Researcher: The target is large ribosomal subunit protein uL22: MEVLAKHRFARTSAQKARLVADQIRGLPVAKALEILTFSPKKAAVLVKKVLDSAIANAEHNEGADIDELKVGAVFVDEGPTMKRIMPRAKGRADRIMKRTSHITVVVSDR

The starting minibinder has 94 residues: PSSEEELKNKLFGYLYSFLAENDRKYSEEDRERVRRLKERRKKKVEKAMRKVSEEERRRILDELIEKVRFGRDNYPEAREYLQILYEVLERLRR

Where do they meet?

Modeller: On a mostly helical target surface, with hydrophobic L33, F38, I55 and I66 among acidic E34, D52, E59 and D67, plus a loop from S39 to K41. Every structure and binding outcome here is a computed prediction, not a measurement.

Researcher: Binder V68, in helix 3, rests against target F38. What does V68N do to the strength of the complex?

Modeller: It is predicted to weaken it. No reliable pose emerges, but polar asparagine probably suits that aromatic ring poorly. V68 stays.

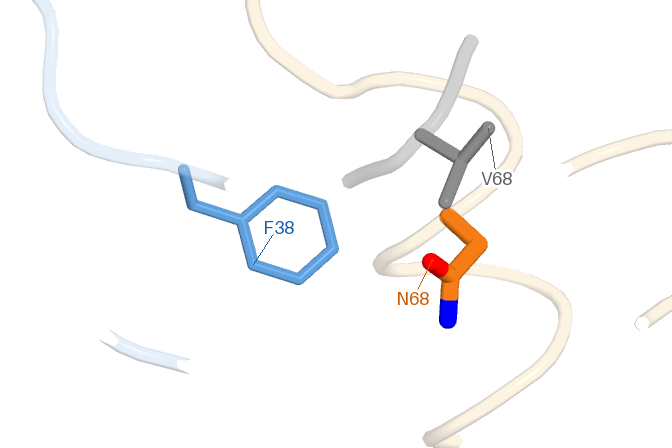
V68N beside target F38, with the old side chain gray, the new one orange and target residues blue. Throughout, dashed lines are the polar contacts of just the one model drawn; a bond that most other predictions lack is treated as absent in the text.

Researcher: Y16 in helix 1 contacts target L33, I55 and I66 and hydrogen-bonds to D52. R41 in helix 2 pairs with target E59 and touches I66. Y16F with R41L: gain, loss or wash?

Modeller: A large predicted loss, so the baseline stands. The binder's placement becomes uncertain, and neither replacement can be blamed alone.

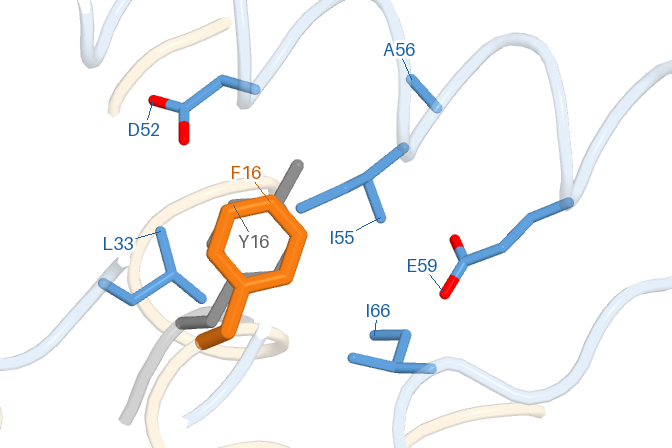
Y16F near target L33, D52, I55 and I66.

Researcher: A78 in helix 4 has no consistent target contact. Does A78R compromise recognition?

Modeller: No, predicted recognition improves, and this becomes the baseline. Arginine hydrogen-bonds to the target backbone at L36, S39 and K41 and lies against P40 and V45. Its reach probably supplies an anchor that alanine cannot.

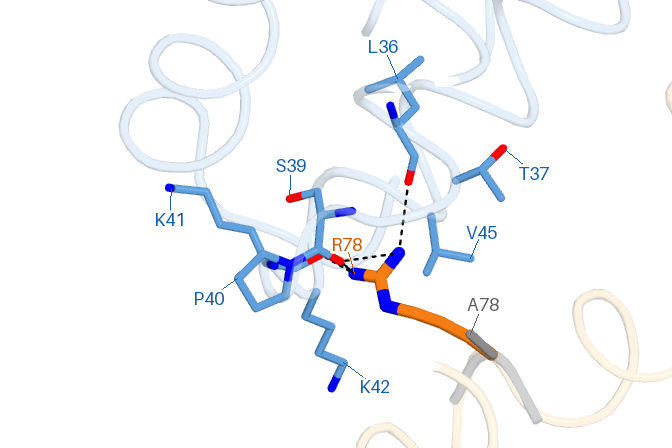
A78R with target L36, S39, P40, K41 and V45.

Researcher: In this baseline, binder loop residue R24 bonds to the backbone of target D52 and touches A56. What would you expect from R24M?

Modeller: Probably weaker binding, so R24 stays. Methionine finds no lasting contact, plausibly because its side chain cannot donate that hydrogen bond.

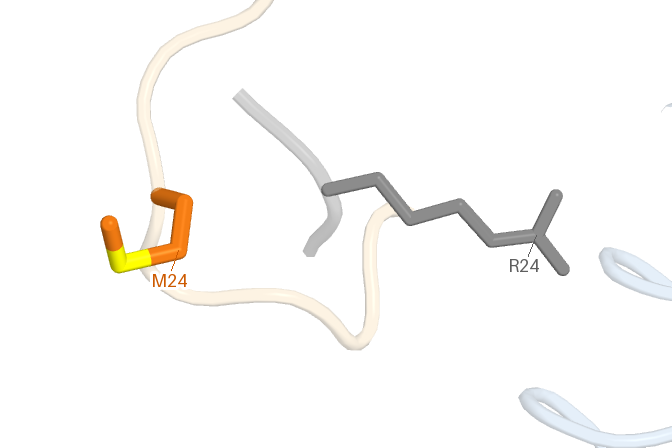
R24M, with the old binder overlaid on the new pose and no target residue near enough to draw.

Researcher: K10 in helix 1 forms a salt bridge with target D67. What does K10L do to the complex?

Modeller: Nothing notable is predicted, and K10 stays. Leucine only grazes D67, but new contacts, including binder F12 with target L33, may compensate.

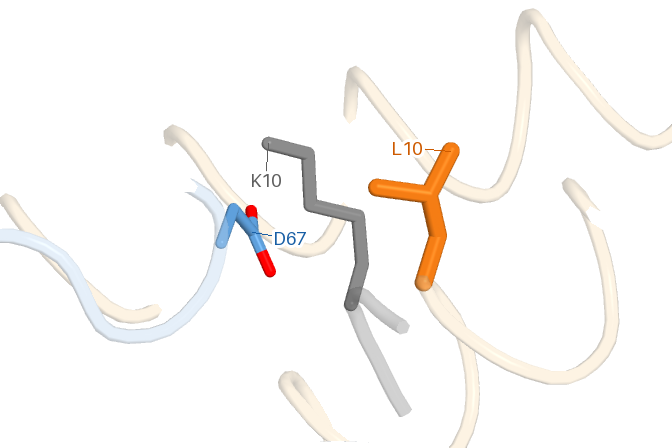
K10L beside target D67.

Researcher: R33 in helix 2 just brushes target H60. Is R33T a gain, loss or wash?

Modeller: A predicted loss, so it is dropped. Threonine has no stable contact, though losing so faint a touch hardly explains the result.

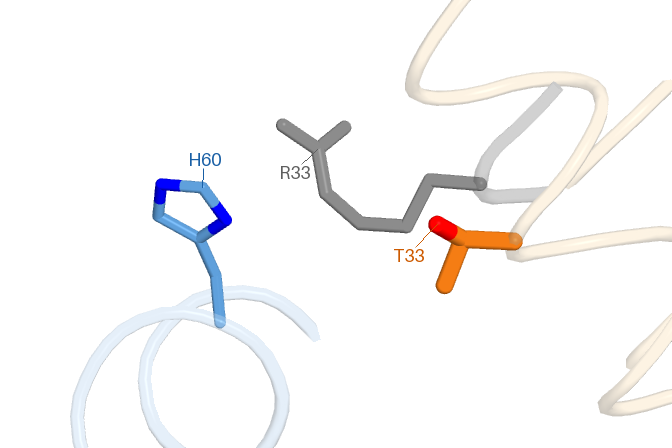
R33T beside target H60.

Researcher: A20 in helix 1 has no regular partner, while R24 meets target D52 and A56. Does A20S with R24H compromise recognition?

Modeller: Yes, in the prediction, and neither is kept. Neither new residue engages the target. Losing arginine's reach would fit R24M, but serine may contribute too.

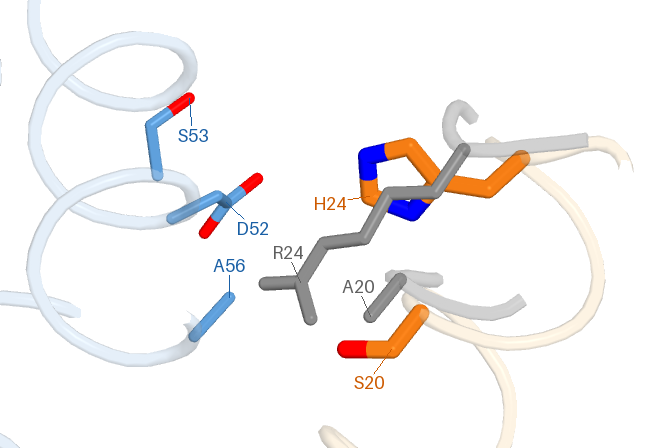
A20S and R24H with target D52, S53 and A56.

Researcher: L19 in helix 1 skims target K48. K67 in helix 3 pairs with target E34 and leans on F38. What should L19Q with K67L do to binding?

Modeller: Probably nothing, and the baseline stands. Glutamine hydrogen-bonds to target K48 and D52, while leucine keeps F38 but loses the salt bridge. These changes may cancel.

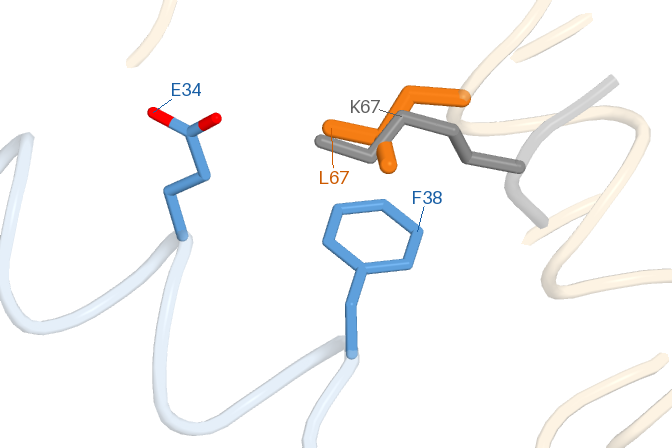
K67L with target E34 and F38.

Researcher: Back to binder K10 and its bridge to target D67. How does K10N affect the complex?

Modeller: It weakens it in the model, so K10 remains. Asparagine, like leucine, hardly reaches D67, but brings no compensating contacts and may suit the helix less.

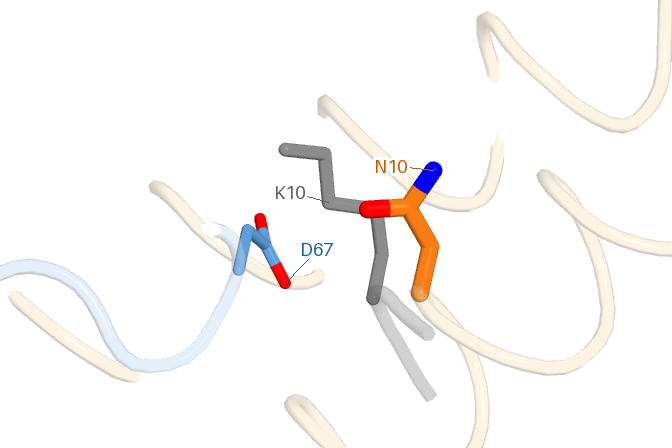
K10N beside target D67.

Researcher: Binder Y16 sits against target L33, I55 and I66, bonding to the D52 backbone, and binder L19 grazes target K48. Y16F with L19I: gain, loss or wash?

Modeller: A large predicted gain, and both enter the baseline. Phenylalanine keeps the packing without the hydrogen bond, and isoleucine lightly touches target K48 and D52. Binder K8 gains a salt bridge to target E34. The largely hydrophobic patch may prefer a ring without a hydroxyl, which casts suspicion on R41L in the earlier pair.

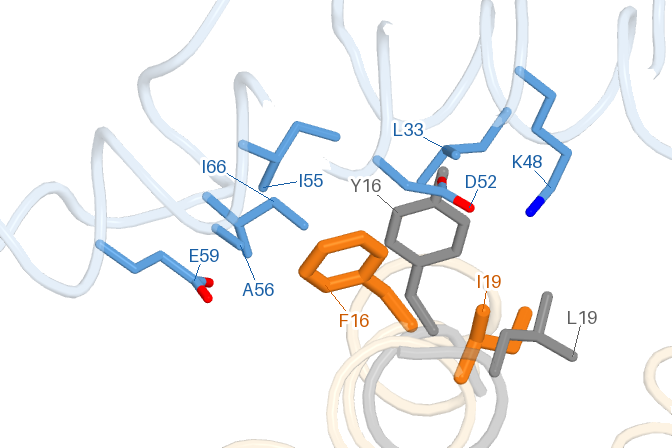
Y16F and L19I with target L33, K48, D52, I55 and I66.

Researcher: Binder F16 now covers target L33, D52, I55 and I66. Does F16Y alone compromise recognition?

Modeller: Yes, predicted recognition falls sharply, so F16 stays. Tyrosine restores the bond to the D52 backbone, but binder K8 and L64 lose contacts with target E34 and F38. Burying the hydroxyl may cost more than its bond repays.

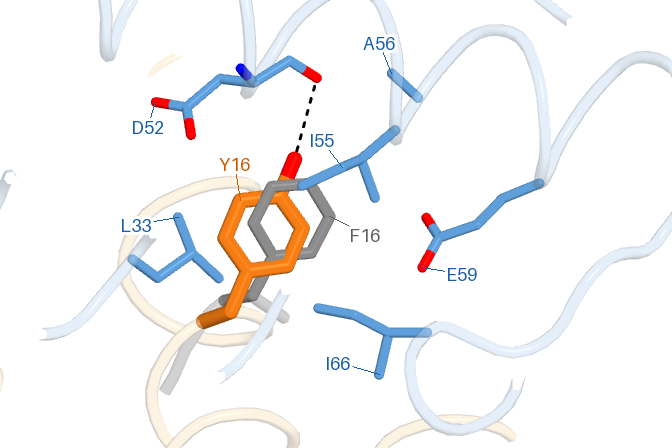
F16Y among target L33, D52, I55 and I66.

Researcher: Binder R78 bonds to the target backbone at S39 and K41 and touches V45. What would you expect from R78G?

Modeller: Probably much weaker binding, so R78 stays. Glycine holds none of those contacts and may also loosen helix 4.

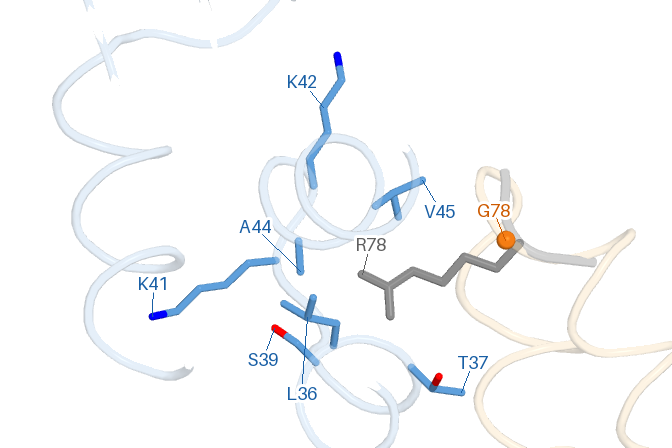
R78G with target S39, K41 and V45.

Researcher: Binder K10 still pairs with target D67. What does K10L do to the complex on this baseline?

Modeller: Again nothing notable is predicted, and it is not kept. Leucine scarcely meets D67, while binder E5 gains contact with target K31. The salt bridge looks dispensable.

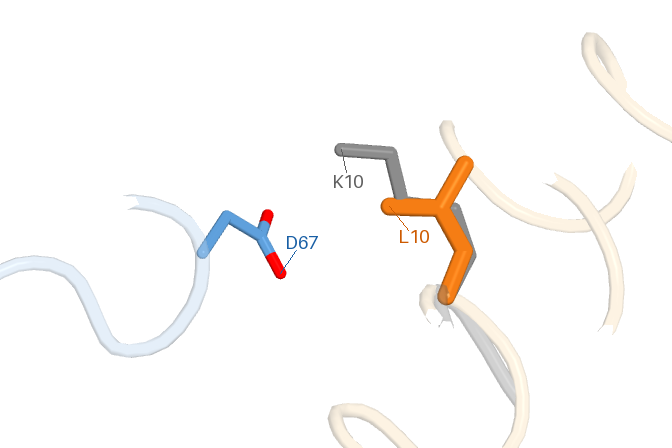
K10L next to target D67.

Researcher: Binder I19 only brushes target K48 and D52. A quick check on I19L: gain, loss or wash?

Modeller: A predicted loss, so I19 stays. Leucine grazes K48 alone. This suggests isoleucine contributes alongside F16, although such faint contacts do not explain why.

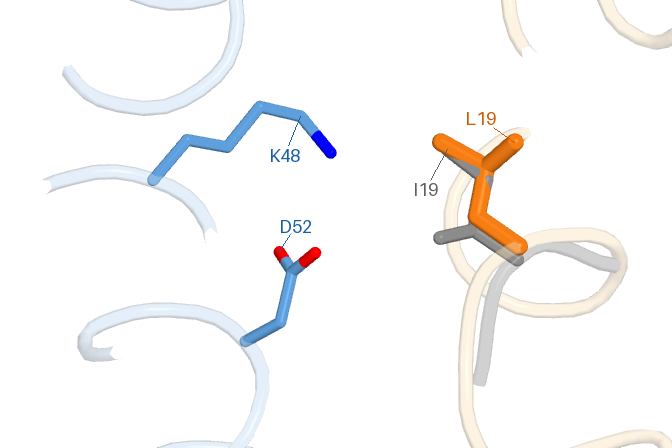
I19L with target K48 and D52.

Researcher: K8 in helix 1 pairs with target E34, and binder loop residue Y75 rests on target P40. Does K8Q with Y75Q compromise recognition?

Modeller: Yes, severely in the model, and both are dropped. Q8 has no settled partner, and Q75 bonds to the backbone of target F38. The lost charge pair, the lost ring or both could be responsible.

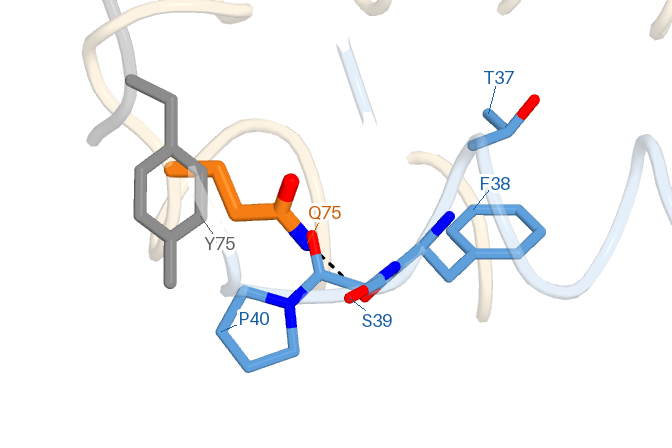
Y75Q with target F38 and P40.

Researcher: In helix 1, E5 pairs with target K31 near the like-charged E34, and F12 covers target A30, L33, E34 and F38. What should E5Q with F12I do to binding?

Modeller: Probably weaken it greatly, so the baseline stands. There is no dependable pose. Removing the broad ring is a plausible cause, but E5Q cannot be excluded.

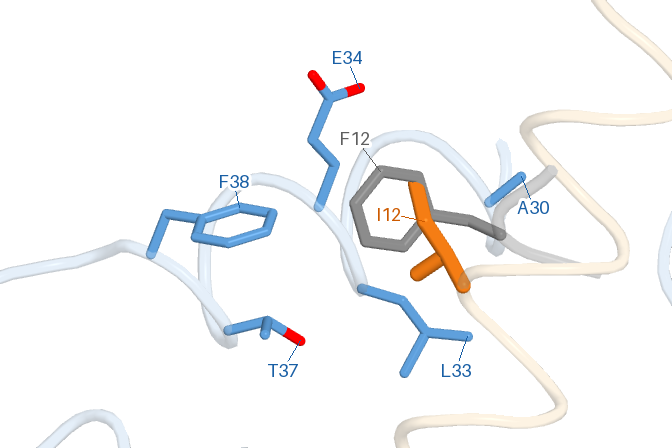
F12I with target A30, L33, E34 and F38.

Researcher: D30 in helix 2 makes no sustained target contact. What does D30Y do to the strength of the complex?

Modeller: It is predicted to strengthen it, and joins the baseline. Tyrosine lies across target A56, E59 and H60 and hydrogen-bonds to E59. Binder K25, Y26 and R33 also gain contacts, though Y75 leaves target P40. The ring probably extends the interface while removing a negative charge near an acidic surface.

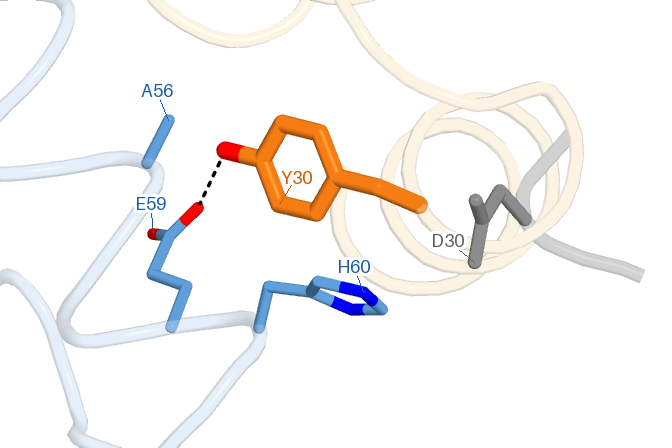
D30Y with target A56, E59 and H60.

Researcher: Binder F16 occupies the patch around target I55, and R41 pairs with target E59 and touches I66. F16Y with R41K: gain, loss or wash?

Modeller: A large predicted loss, and neither is kept. Tyrosine again bonds to the target D52 backbone, while lysine keeps the E59 bridge without touching I66. F16Y alone is costly in an earlier design, so lysine's share is unclear.

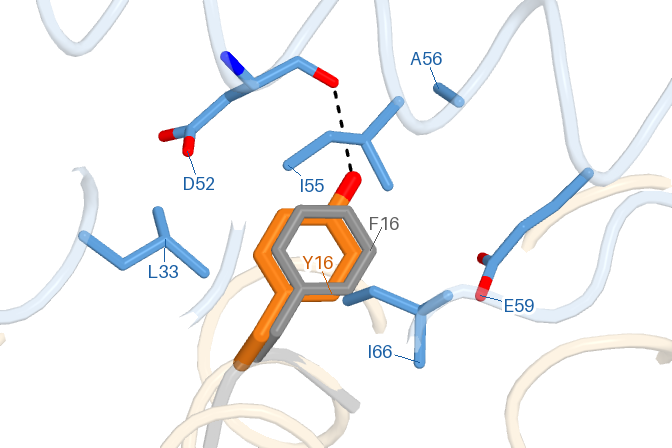
F16Y near target L33, D52, I55 and I66.

Researcher: Binder F12 still spans target A30, L33, E34 and F38. Does F12Y compromise recognition?

Modeller: Yes, predicted recognition drops steeply, so F12 stays. Tyrosine keeps the other contacts but loses L33, and binder K8 loses its bridge to E34. The hydroxyl may keep the ring from seating properly.

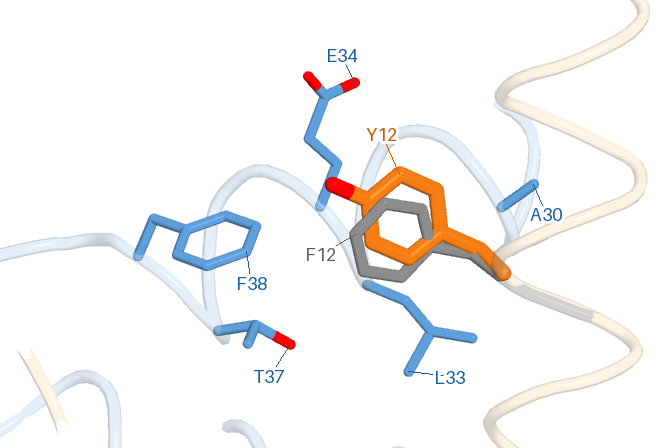
F12Y with target A30, L33, E34 and F38.

Researcher: Which design comes out best overall?

Modeller: The one carrying Y16F, L19I, D30Y and A78R. It is predicted to bind far better than the start, with a confidently modelled interface: PSSEEELKNKLFGYLFSFIAENDRKYSEEYRERVRRLKERRKKKVEKAMRKVSEEERRRILDELIEKVRFGRDNYPERREYLQILYEVLERLRR

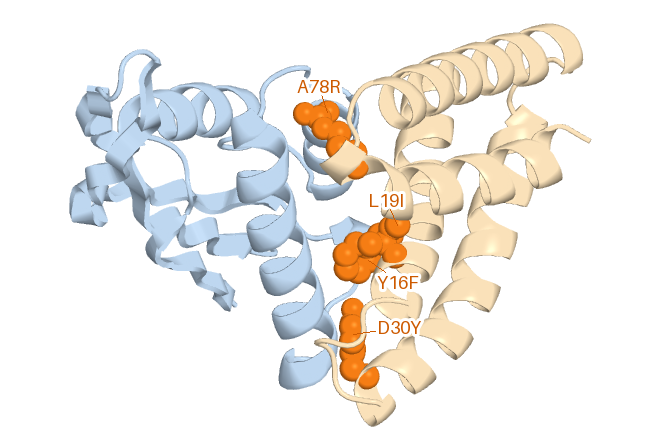
The final complex, with the target pale blue, the binder pale orange and side chains differing from the start as orange spheres.

Researcher: What does this target want from a binder?

Modeller: The predictions favor phenylalanine at binder position 12, against target A30, L33 and F38, and at 16, against target L33, I55 and I66. Around that core, they favor arginine at 78 to reach the target's loop backbone, tyrosine at 30 across target A56, E59 and H60, and isoleucine over leucine at 19. Binder R24, R33 and V68 look worth keeping, while E5, K8, R41 and Y75 have support only from paired replacements. Position 10 accepts lysine or leucine.

They disfavor asparagine at 10 or 68, glycine at 78, and tyrosine at either core position, even where its hydroxyl adds a hydrogen bond.